Designing a minibinder against glutathione S-transferase YfcF

The target was glutathione S-transferase YfcF: MKLIIGNKNYSSWSLRGWLAAKQSGLGFEELTVDIAGEDWEARKREDGEFQPSAGKVPLLWDGETVIWDSLAIMEYLADKVGRDRFWPKDDTARGMARAMVAEMHSSYLPLRRECPMNIRRQVEGHSVSEECRQDIIRILTLWAEARARFGAGGPFLFGTFGAADIFYAPIVSRFLTYGVNVPGFAQAYMQAVWEHDWMVQWREASEAEEWTISAYEEVADA

The starting design was an 88-residue minibinder: MSSSSSPRNVKMHIRRRLPDRFFVALIAENGNIYSGGVFTYDSDTNELTVISADDDFPLDDDLLDLLRSKLSEMIDEDEDSVEFKVKL

Predicted starting complex, target first:
């Protein structure tokens, strides 16, 4: 399999796709592209490898099968290796996990706009809108319930590391970068995610990455 | 004796997750969400049960009585979210 991803420091969707590929346990080749690079627009049109997603990342090739969108990639891999690798076995836990993943996939625009993923950076005194604060409280509400009801088996949302943690890992990075203060239970969860071996690998790769995206840095500078 | 390290003038934000289950967040004046807890509340019996709470979440009788009153009001008004000021 080949996974095409964007800038590791900035692309939250690429992080979700990459974590899904790692969680699958399958071997894959990765290609990282500078999605803000001047030559990227030309490469998208000239290279048929990027055409199925119109250059959007993450993009997974599995032989002749092409999958774009991080949620679609994760579900494709779950079908391939077994649902229980990604989702809780218990129907009630799995229902909540799927709802949380779907909500993350389709929501939190104020948070995503005001606190864009920037793995390498720490920001002091960052202010957020009331809409962003409501997103943060919503996320904390869901994390608290998952941990309280289903988290007994380990330090992750549903106990063991799975689909919900994959989809909320970029939220953890956003909270850390922008100094979002959270309750103790959420601090413990965020630490578990941030110290996970795959997150450490992604962080190290992000620190070694020389590319910058001016628009993301300008949000942090404001 | 040492004084409390927790903020005294805070906002309480309550989110209804299920008909009888609520998340309660405490927000400092500077906007920090510094403590939280998960509660169940039975409006028929007025029974409040702590499912999980941070160590620094205040669980004194006055605050629990306030919380019962607010949760009862949220159920009666069919409100999913409320936020109000509290002095701890």
């Amino acid at each position: 399999m080949k996974l095409i991803i964007g800038n590791k420091n900035y692309s939250s969707w690429s992080l979700r796709g990459w974590l899904a590929a790692k969680q699958s346990g399958l071997g894959f080749e990765e290609l990282t592209v500078d999605i803000a690079g001047e030559d990227w627009e030309a490469r998208k049109r000239e290279d048929g490898e990027f055409q199925p997603s119109a250059g959007k990342v993450p993009l997974l090739w599995d032989g002749e099968t092409v999958i774009w969108d991080s949620l679609a990639i994760m579900e494709y891999l779950a079908d391939k290796v077994g649902r229980d690798r990604f989702w809780p076995k218990d129907d009630t836990a799995r229902g909540m996990a799927r709802a949380m993943v779907a909500e993350m996939h389709s929501s939190y625009l104020p948070l995503r706009r005001e606190c864009p993923m920037n793995i390498r950076r720490q920001v002091e005194g960052h202010s957020v809108s009331e809409e962003c604060r409501q997103d943060i409280i919503r996320i904390l509400t869901l994390w608290a319930e998952a941990r309280a009801r289903f988290g007994a088996g380990g330090p992750f949302l549903f106990g063991t590391f799975g689909a919900a943690d994959i989809f909320y890992a970029p939220i953890v990075s956003r909270f850390l970068t922008y100094g979002v203060n959270v309750p103790g239970f959420a601090q413990a969860y965020m630490q578990a995610v941030w110290e996970h071996d795959w997150m450490v690998q992604w962080r190290e790769a992000s620190e070694a990455e020389e590319w910058t995206i001016s628009a993301y840095e300008e949000v942090a500078d404001a | 004796m040492s004084s409390s390290s927790s903020p005294r003038n805070v906002k309480m934000h309550i989110r209804r997750r299920l008909p009888d289950r609520f998340f309660v967040a405490l927000i400092a004046e500077n906007g920090n969400i510094y403590s939280g807890g998960v509660f169940t509340y039975d409006s028929d019996t007025n029974e409040l049960t702590v499912i999980s709470a941070d160590d620094d979440f205040p669980l004194d009788d006055d605050l629990l009585d306030l919380l019962r009153s607010k949760l009862s009001e949220m159920i009666d008004e069919d409100e999913d979210s409320v936020e109000f000021k509290v002095k701890l």

The target site comprised a helical stretch from R133 to R149, nearby M96, and the segment from N181 to F185. It mixed charged side chains, such as R133, R138, E145 and R149, with nonpolar ones, such as I137, L140, P183 and F185. All structures and binding changes described here were predicted by computer, not measured.

Round 1 made R15H and F23K in the first and second strands of the starting design, which had no reliable pose on the target. Predicted binding was weaker. The variant also lacked a dependable pose, so no contact explained the result.

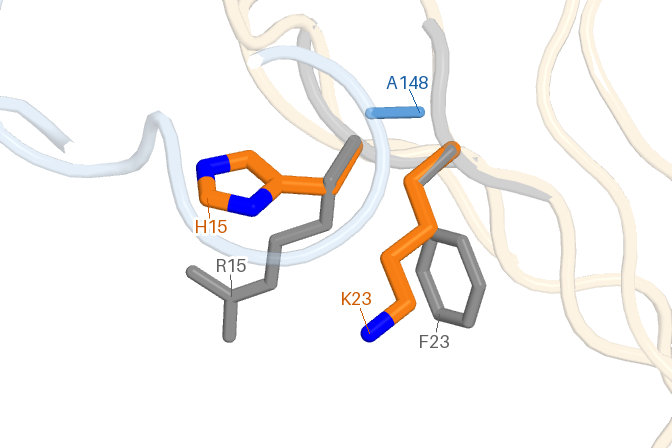
F23K and R15H near target A148, with the old binder laid onto the new pose; in close-ups, old side chains are gray, new ones orange and target residues blue. The close-ups each come from a single predicted structure, whose polar contacts are dashed; the text goes by what most predictions agree on, which may be fewer bonds.

Round 2 tried S35V in the third strand and D54Y in a loop, again with no established contacts. Predicted binding weakened, and the binder's placement remained uncertain.

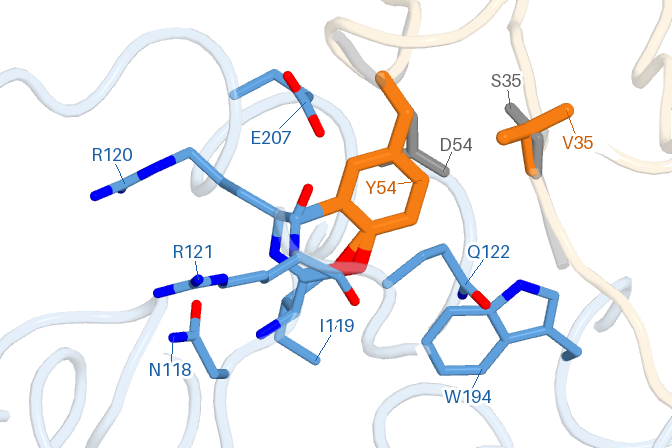
D54Y and S35V near target R120, R121 and W194, with the old binder laid onto the new pose.

Round 3 paired K11Q in the first strand with E83M in the fifth. Binding was predicted to be weaker than for the start, with no trustworthy interface to show why.

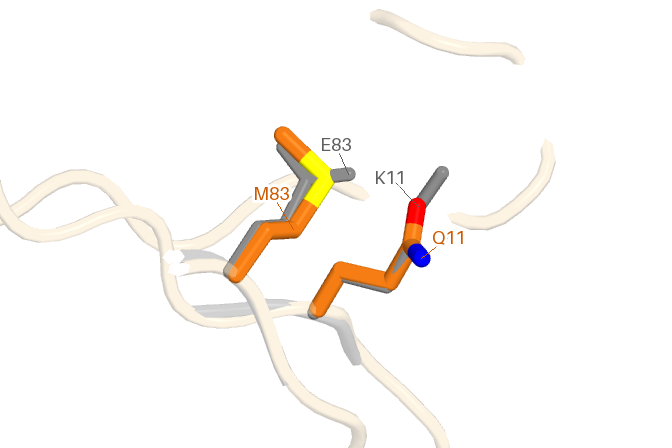
E83M and K11Q, with the old binder laid onto the new pose and no target residue close enough to draw.

Round 4 combined K11I with the loop edit I33E. This gave weaker predicted binding and no settled pose, leaving the start as the running best.

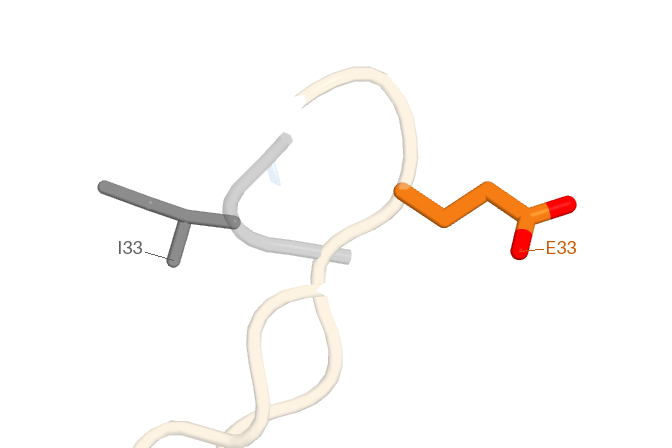
I33E, with the old binder laid onto the new pose and no target residue within drawing range.

Round 5 reversed a first-strand charge with R15E and added S72R in the helix. Predicted binding was much stronger, and both edits were carried forward. The binder now had a defined pose, with E15 against target T141 and R72 making no lasting contact. Replacing a positive charge with a negative one near target R138 probably helped, although neither edit was tested alone.

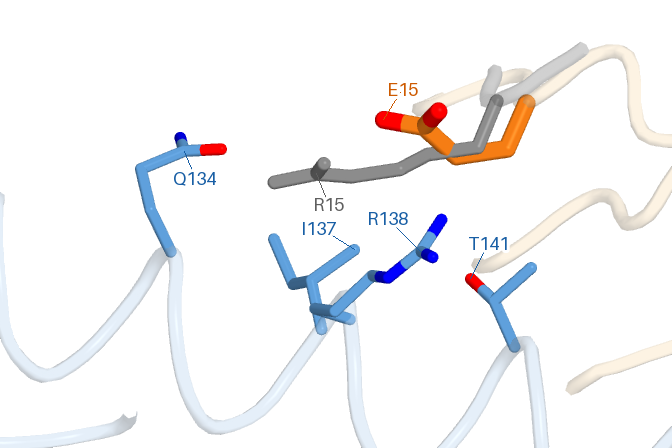
R15E beside target Q134, I137, R138 and T141.

Round 6 made S35F and E83T. Binder S35 had grazed target P183, while E83 had formed a salt bridge with target R133. Predicted binding became much weaker. F35 still only brushed P183, T83 had no stable partner, and binder N32 lost its hydrogen bond to target N181. The missing charge pair was a likely cause.

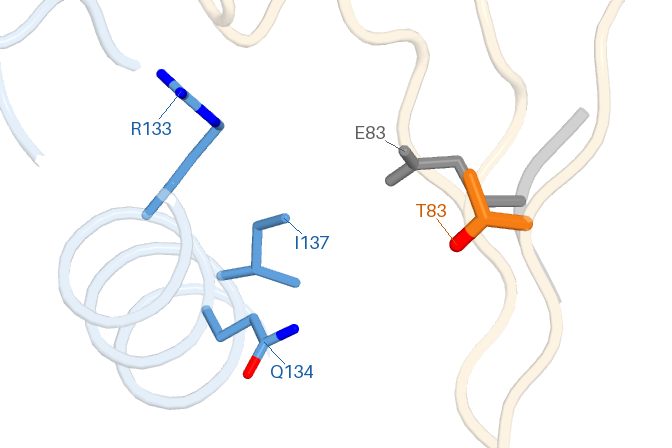
E83T beside target R133, Q134 and I137.

Round 7 introduced L18E in the first strand and N32Y and I33F in a loop. L18 had lightly touched target E145 and R149, N32 had hydrogen-bonded to N181, and I33 had rested on L140 and P183. The variant was predicted to bind much more weakly and could not be placed reliably. Two aromatic rings may have crowded the loop, or E18 may have repelled target E145.

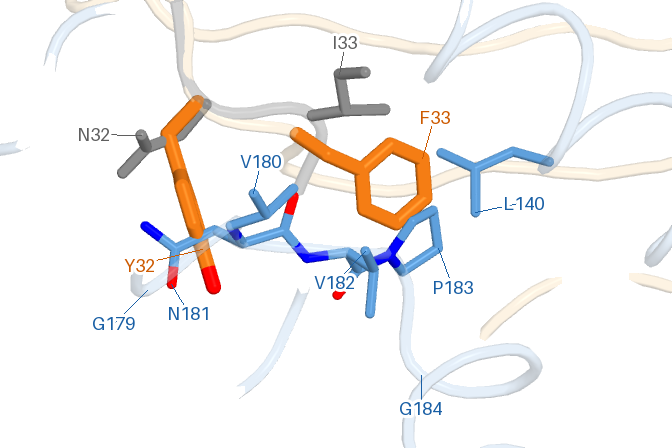
I33F and N32Y near target L140, N181 and P183, with the variant laid onto the earlier pose.

Round 8 made Y34V and S35I, at third-strand positions skimming target P183, and E83W, at the partner of target R133. Much weaker predicted binding followed, with no clear pose. Tryptophan could not supply the salt bridge, but the strand edits may also have cost something.

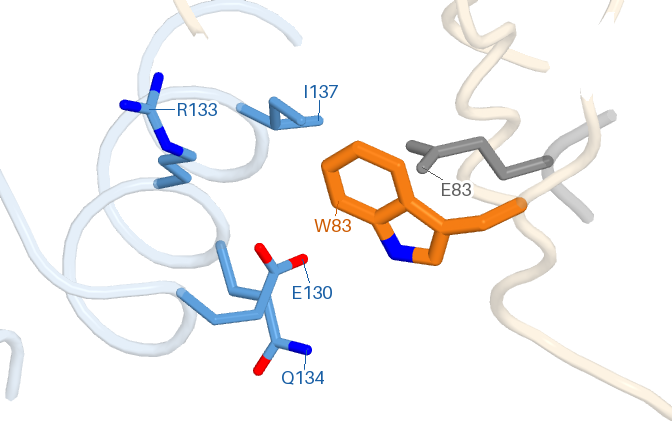
E83W beside target E130, R133, Q134 and I137.

Round 9 altered the first strand with E15L, R17M and L18A. E15 had touched target T141, and L18 had brushed E145 and R149. R17 had lain against T141 and L142 and formed a salt bridge with E145, though close to the like charge of R138. Predicted binding was far weaker, and the pose became uncertain. A strand stripped of these charges plausibly suited the polar target helix poorly.

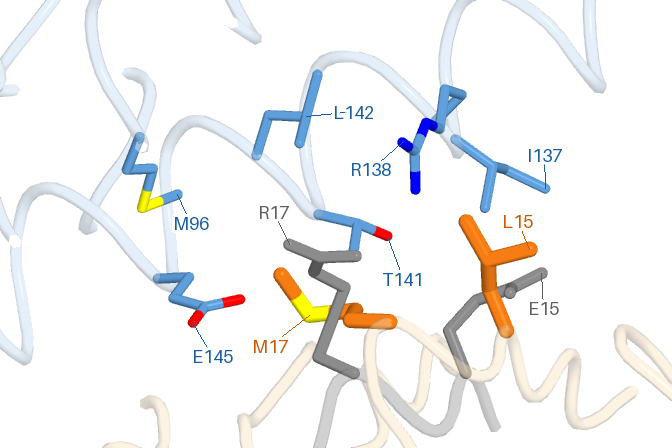
R17M and E15L near target R138, T141, L142 and E145.

Round 10 made I51V in the fourth strand, together with D54K. I51 had just reached target A148, while D54 had packed against P183 and G184 and hydrogen-bonded to the backbone of G184 and F185. Predicted binding was stronger, and this became the running best. The pose shifted: V51 made no steady contact, and K54 lay against target N181 and V182. Binder L18 settled onto E145 and R149, F23 left T141, and R21 moved from R149 to A148. Relief of repulsion between those arginines may have helped offset the lost hydrogen bonds.

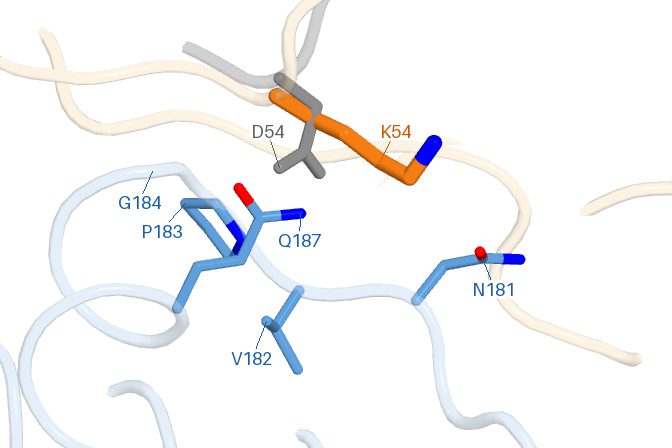
D54K near target N181, V182, P183 and G184, with the old binder laid onto the new pose.

Round 11 combined R17H, G36A in the third strand, and the reversal K54D. R17 had touched target T141 and paired with E145 while near R138, G36 had grazed P183, and K54 had rested on N181 and V182. Predicted binding strengthened, and all three edits were kept. In another shifted pose, H17 packed against E145, A36 met P183 and F185, and D54 recovered its backbone hydrogen bonds. Binder R21 took over the salt bridge to E145, though again near R149, while L18 lost its packing and K11 moved away from target R133. The added methyl group and reduced repulsion at R138 and R133 could all have contributed.

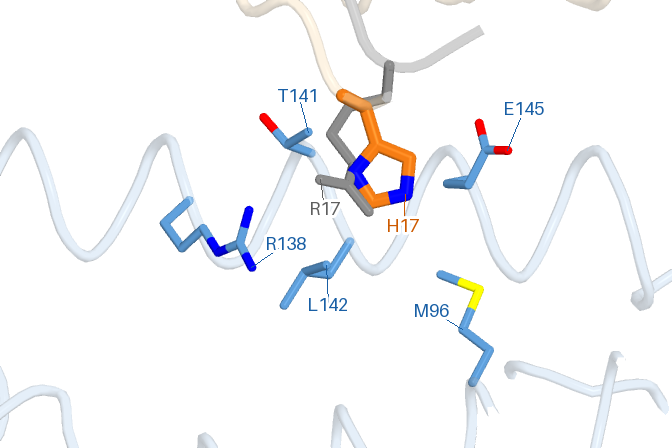
R17H near target R138, T141, L142 and E145.

Round 12 tried A36I, where alanine lay on target P183 and F185, and V51E, where valine now brushed A148. The result was much weaker predicted binding. E51 still only brushed A148, and I36 held no steady contact, with binder S35 meeting P183 and F185 instead. D54 lost its hydrogen bond to target G184. The branched isoleucine was probably too bulky for the space alanine had filled.

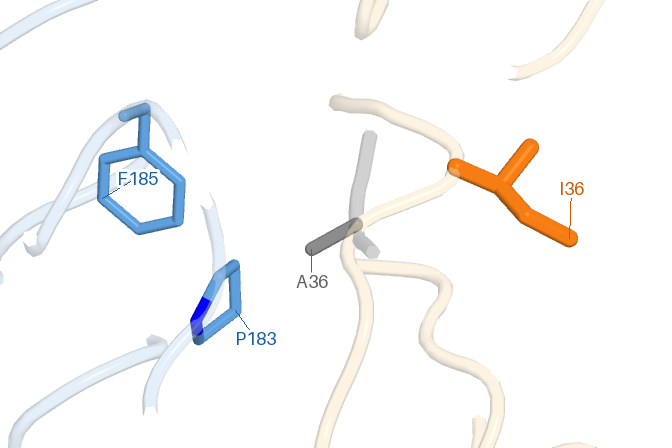
A36I beside target P183 and F185.

Round 13 made H13V in the first strand, along with Y34S. H13 had packed against target I137, and Y34 had skimmed P183 and G184. Predicted binding was weaker. V13 only grazed R133 and I137, S34 kept a faint touch on P183, and binder E83 came near the like charge of target E130. The smaller side chains may have covered the surface less well.

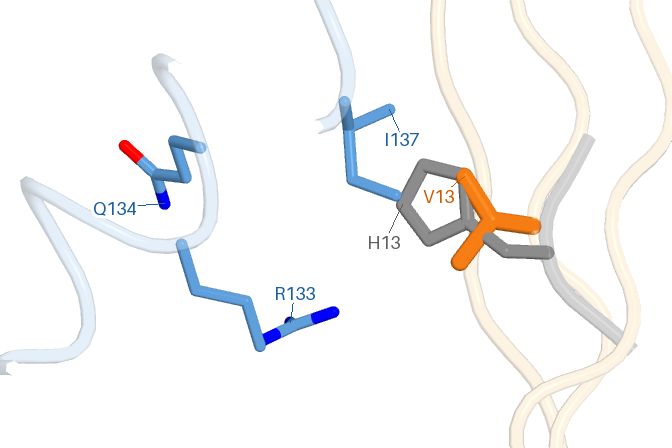
H13V beside target R133, Q134 and I137.

Round 14 brought together S35A, A36G and the helix edit L63E. S35 had brushed target P183, A36 had sat on P183 and F185, and L63 had no regular target contact. Binding was predicted to weaken. Contacts at positions 35 and 63 were unchanged, but G36 scarcely reached the two rings, and binder R21 lost its packing on E145. This again suggested, without isolating it, a preference for alanine at position 36.

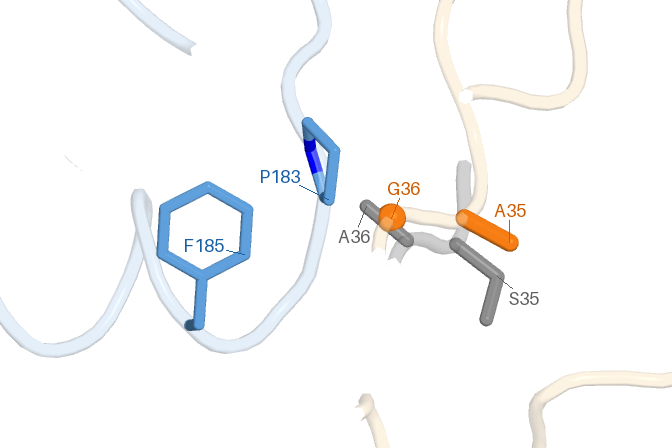
A36G and S35A beside target P183 and F185.

Round 15 made E15H and the second-strand edit R21K. E15 now lay on target I137, while R21 packed against E145 and R149 and formed a salt bridge with the former. Predicted binding was much weaker, and no reliable pose remained. Lysine kept the positive charge, so the likely losses were arginine's reach and hydrogen bonding, the acid at position 15, or both.

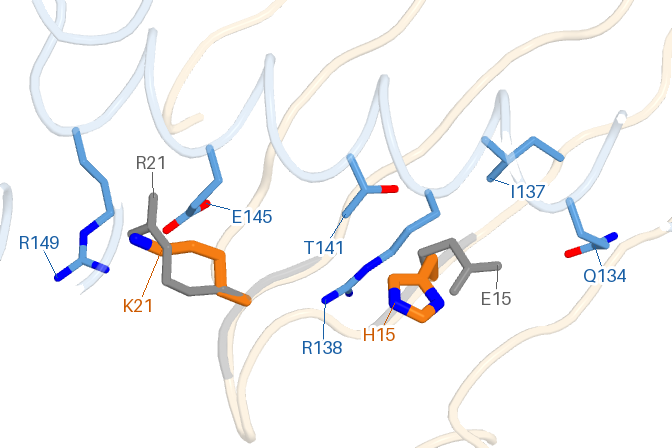
R21K and E15H near target I137, R138, E145 and R149, with the variant laid onto the earlier pose.

Round 16 applied E15Q and E83V to the glutamates that met target I137 and R133, respectively. Predicted binding came out weaker. Q15 touched T141 and binder I33 gained contact with I137, but V83 had no lasting partner. The new packing apparently did not repay the loss of two negative charges near the target's arginines.

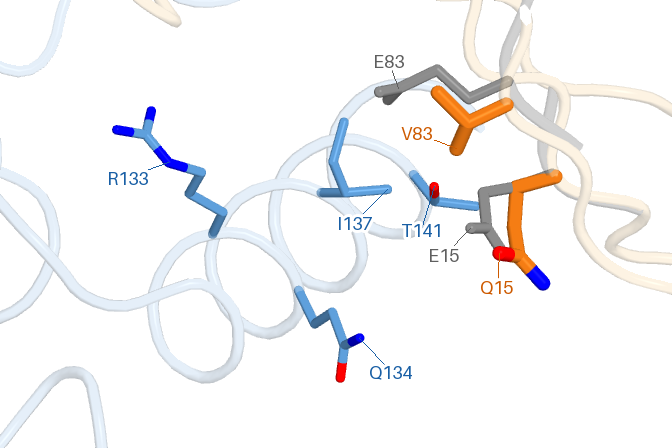
E15Q and E83V near target R133, Q134, I137 and T141.

Round 17 paired H13F, at a contact with target I137, with E83Q, at the salt bridge to R133. Far weaker binding was predicted, without a dependable pose. Glutamine kept roughly the shape of glutamate, which pointed to the value of the charge, although phenylalanine may also have fitted badly.

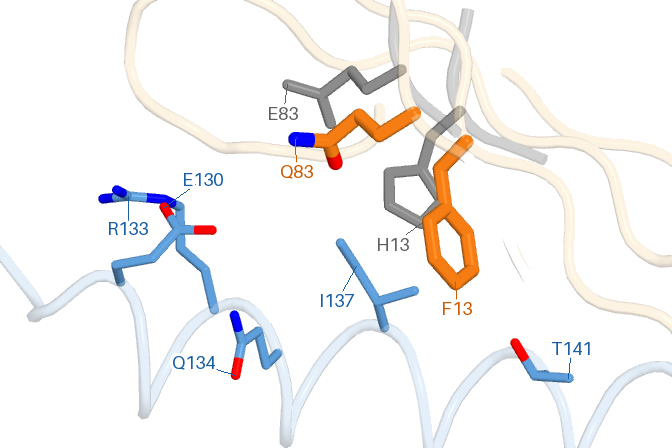
H13F and E83Q near target E130, R133, I137 and T141.

Round 18 made R21A, F23S and, in the third strand, V38E. R21 had paired with target E145, F23 had covered L140, T141, A144 and F185, and V38 had rested on A144. Predicted binding was much weaker, and the binder lost its defined placement. Removing a salt bridge and a broad aromatic contact, while putting a charge against nonpolar surface, probably undermined the middle of the interface.

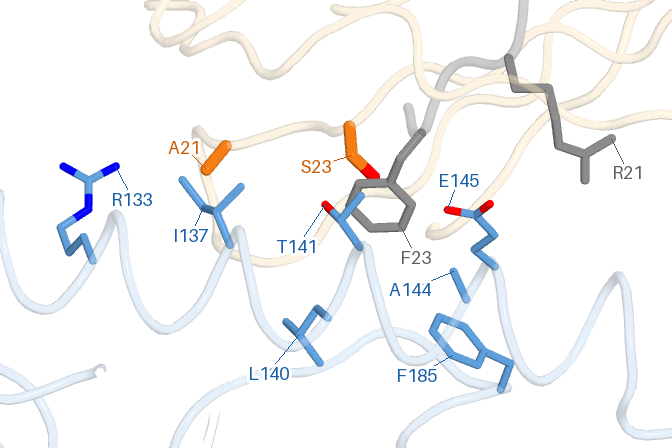
F23S and R21A near target L140, T141, A144, E145 and F185.

The best design overall came from round 11, with predicted binding much stronger than the start's and a confidently modelled interface. It carried R15E, R17H, G36A, I51V and S72R: MSSSSSPRNVKMHIERHLPDRFFVALIAENGNIYSAGVFTYDSDTNELTVVSADDDFPLDDDLLDLLRSKLREMIDEDEDSVEFKVKL

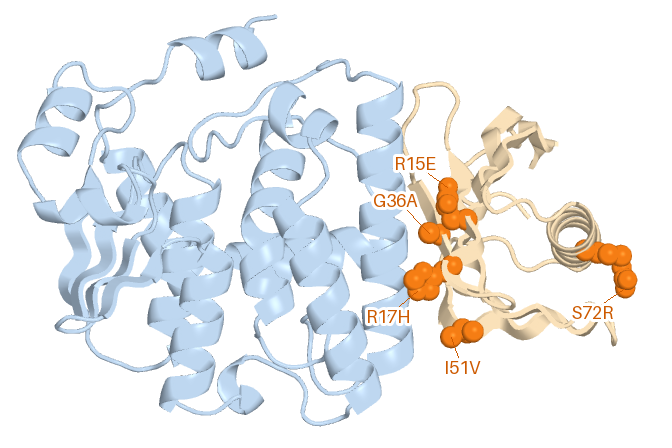
The final complex, with the target pale blue, the binder pale orange and side chains that differ from the start as orange spheres.

The predictions favored a binder with a nonpolar center and well-placed polar edges. In the center, binder F23, I33, A36 and V38 covered target L140, A144, P183 and F185, with alanine apparently the best size tried at position 36. Around them, E83 paired with target R133, R21 paired with E145, N32 hydrogen-bonded to N181, and D54 met the backbone of G184 and F185, although lysine there was accommodated in a shifted pose. Along the first strand, histidine at 13 and glutamate at 15 lay on target I137, and histidine at 17 on E145.

Since edits always came in groups, these preferences remained inferences. The predictions disfavored variants that gave up the acid at binder position 15 or 83, replaced H13, R21 or F23, put aromatic rings at 32 and 33, or added branched bulk at 36.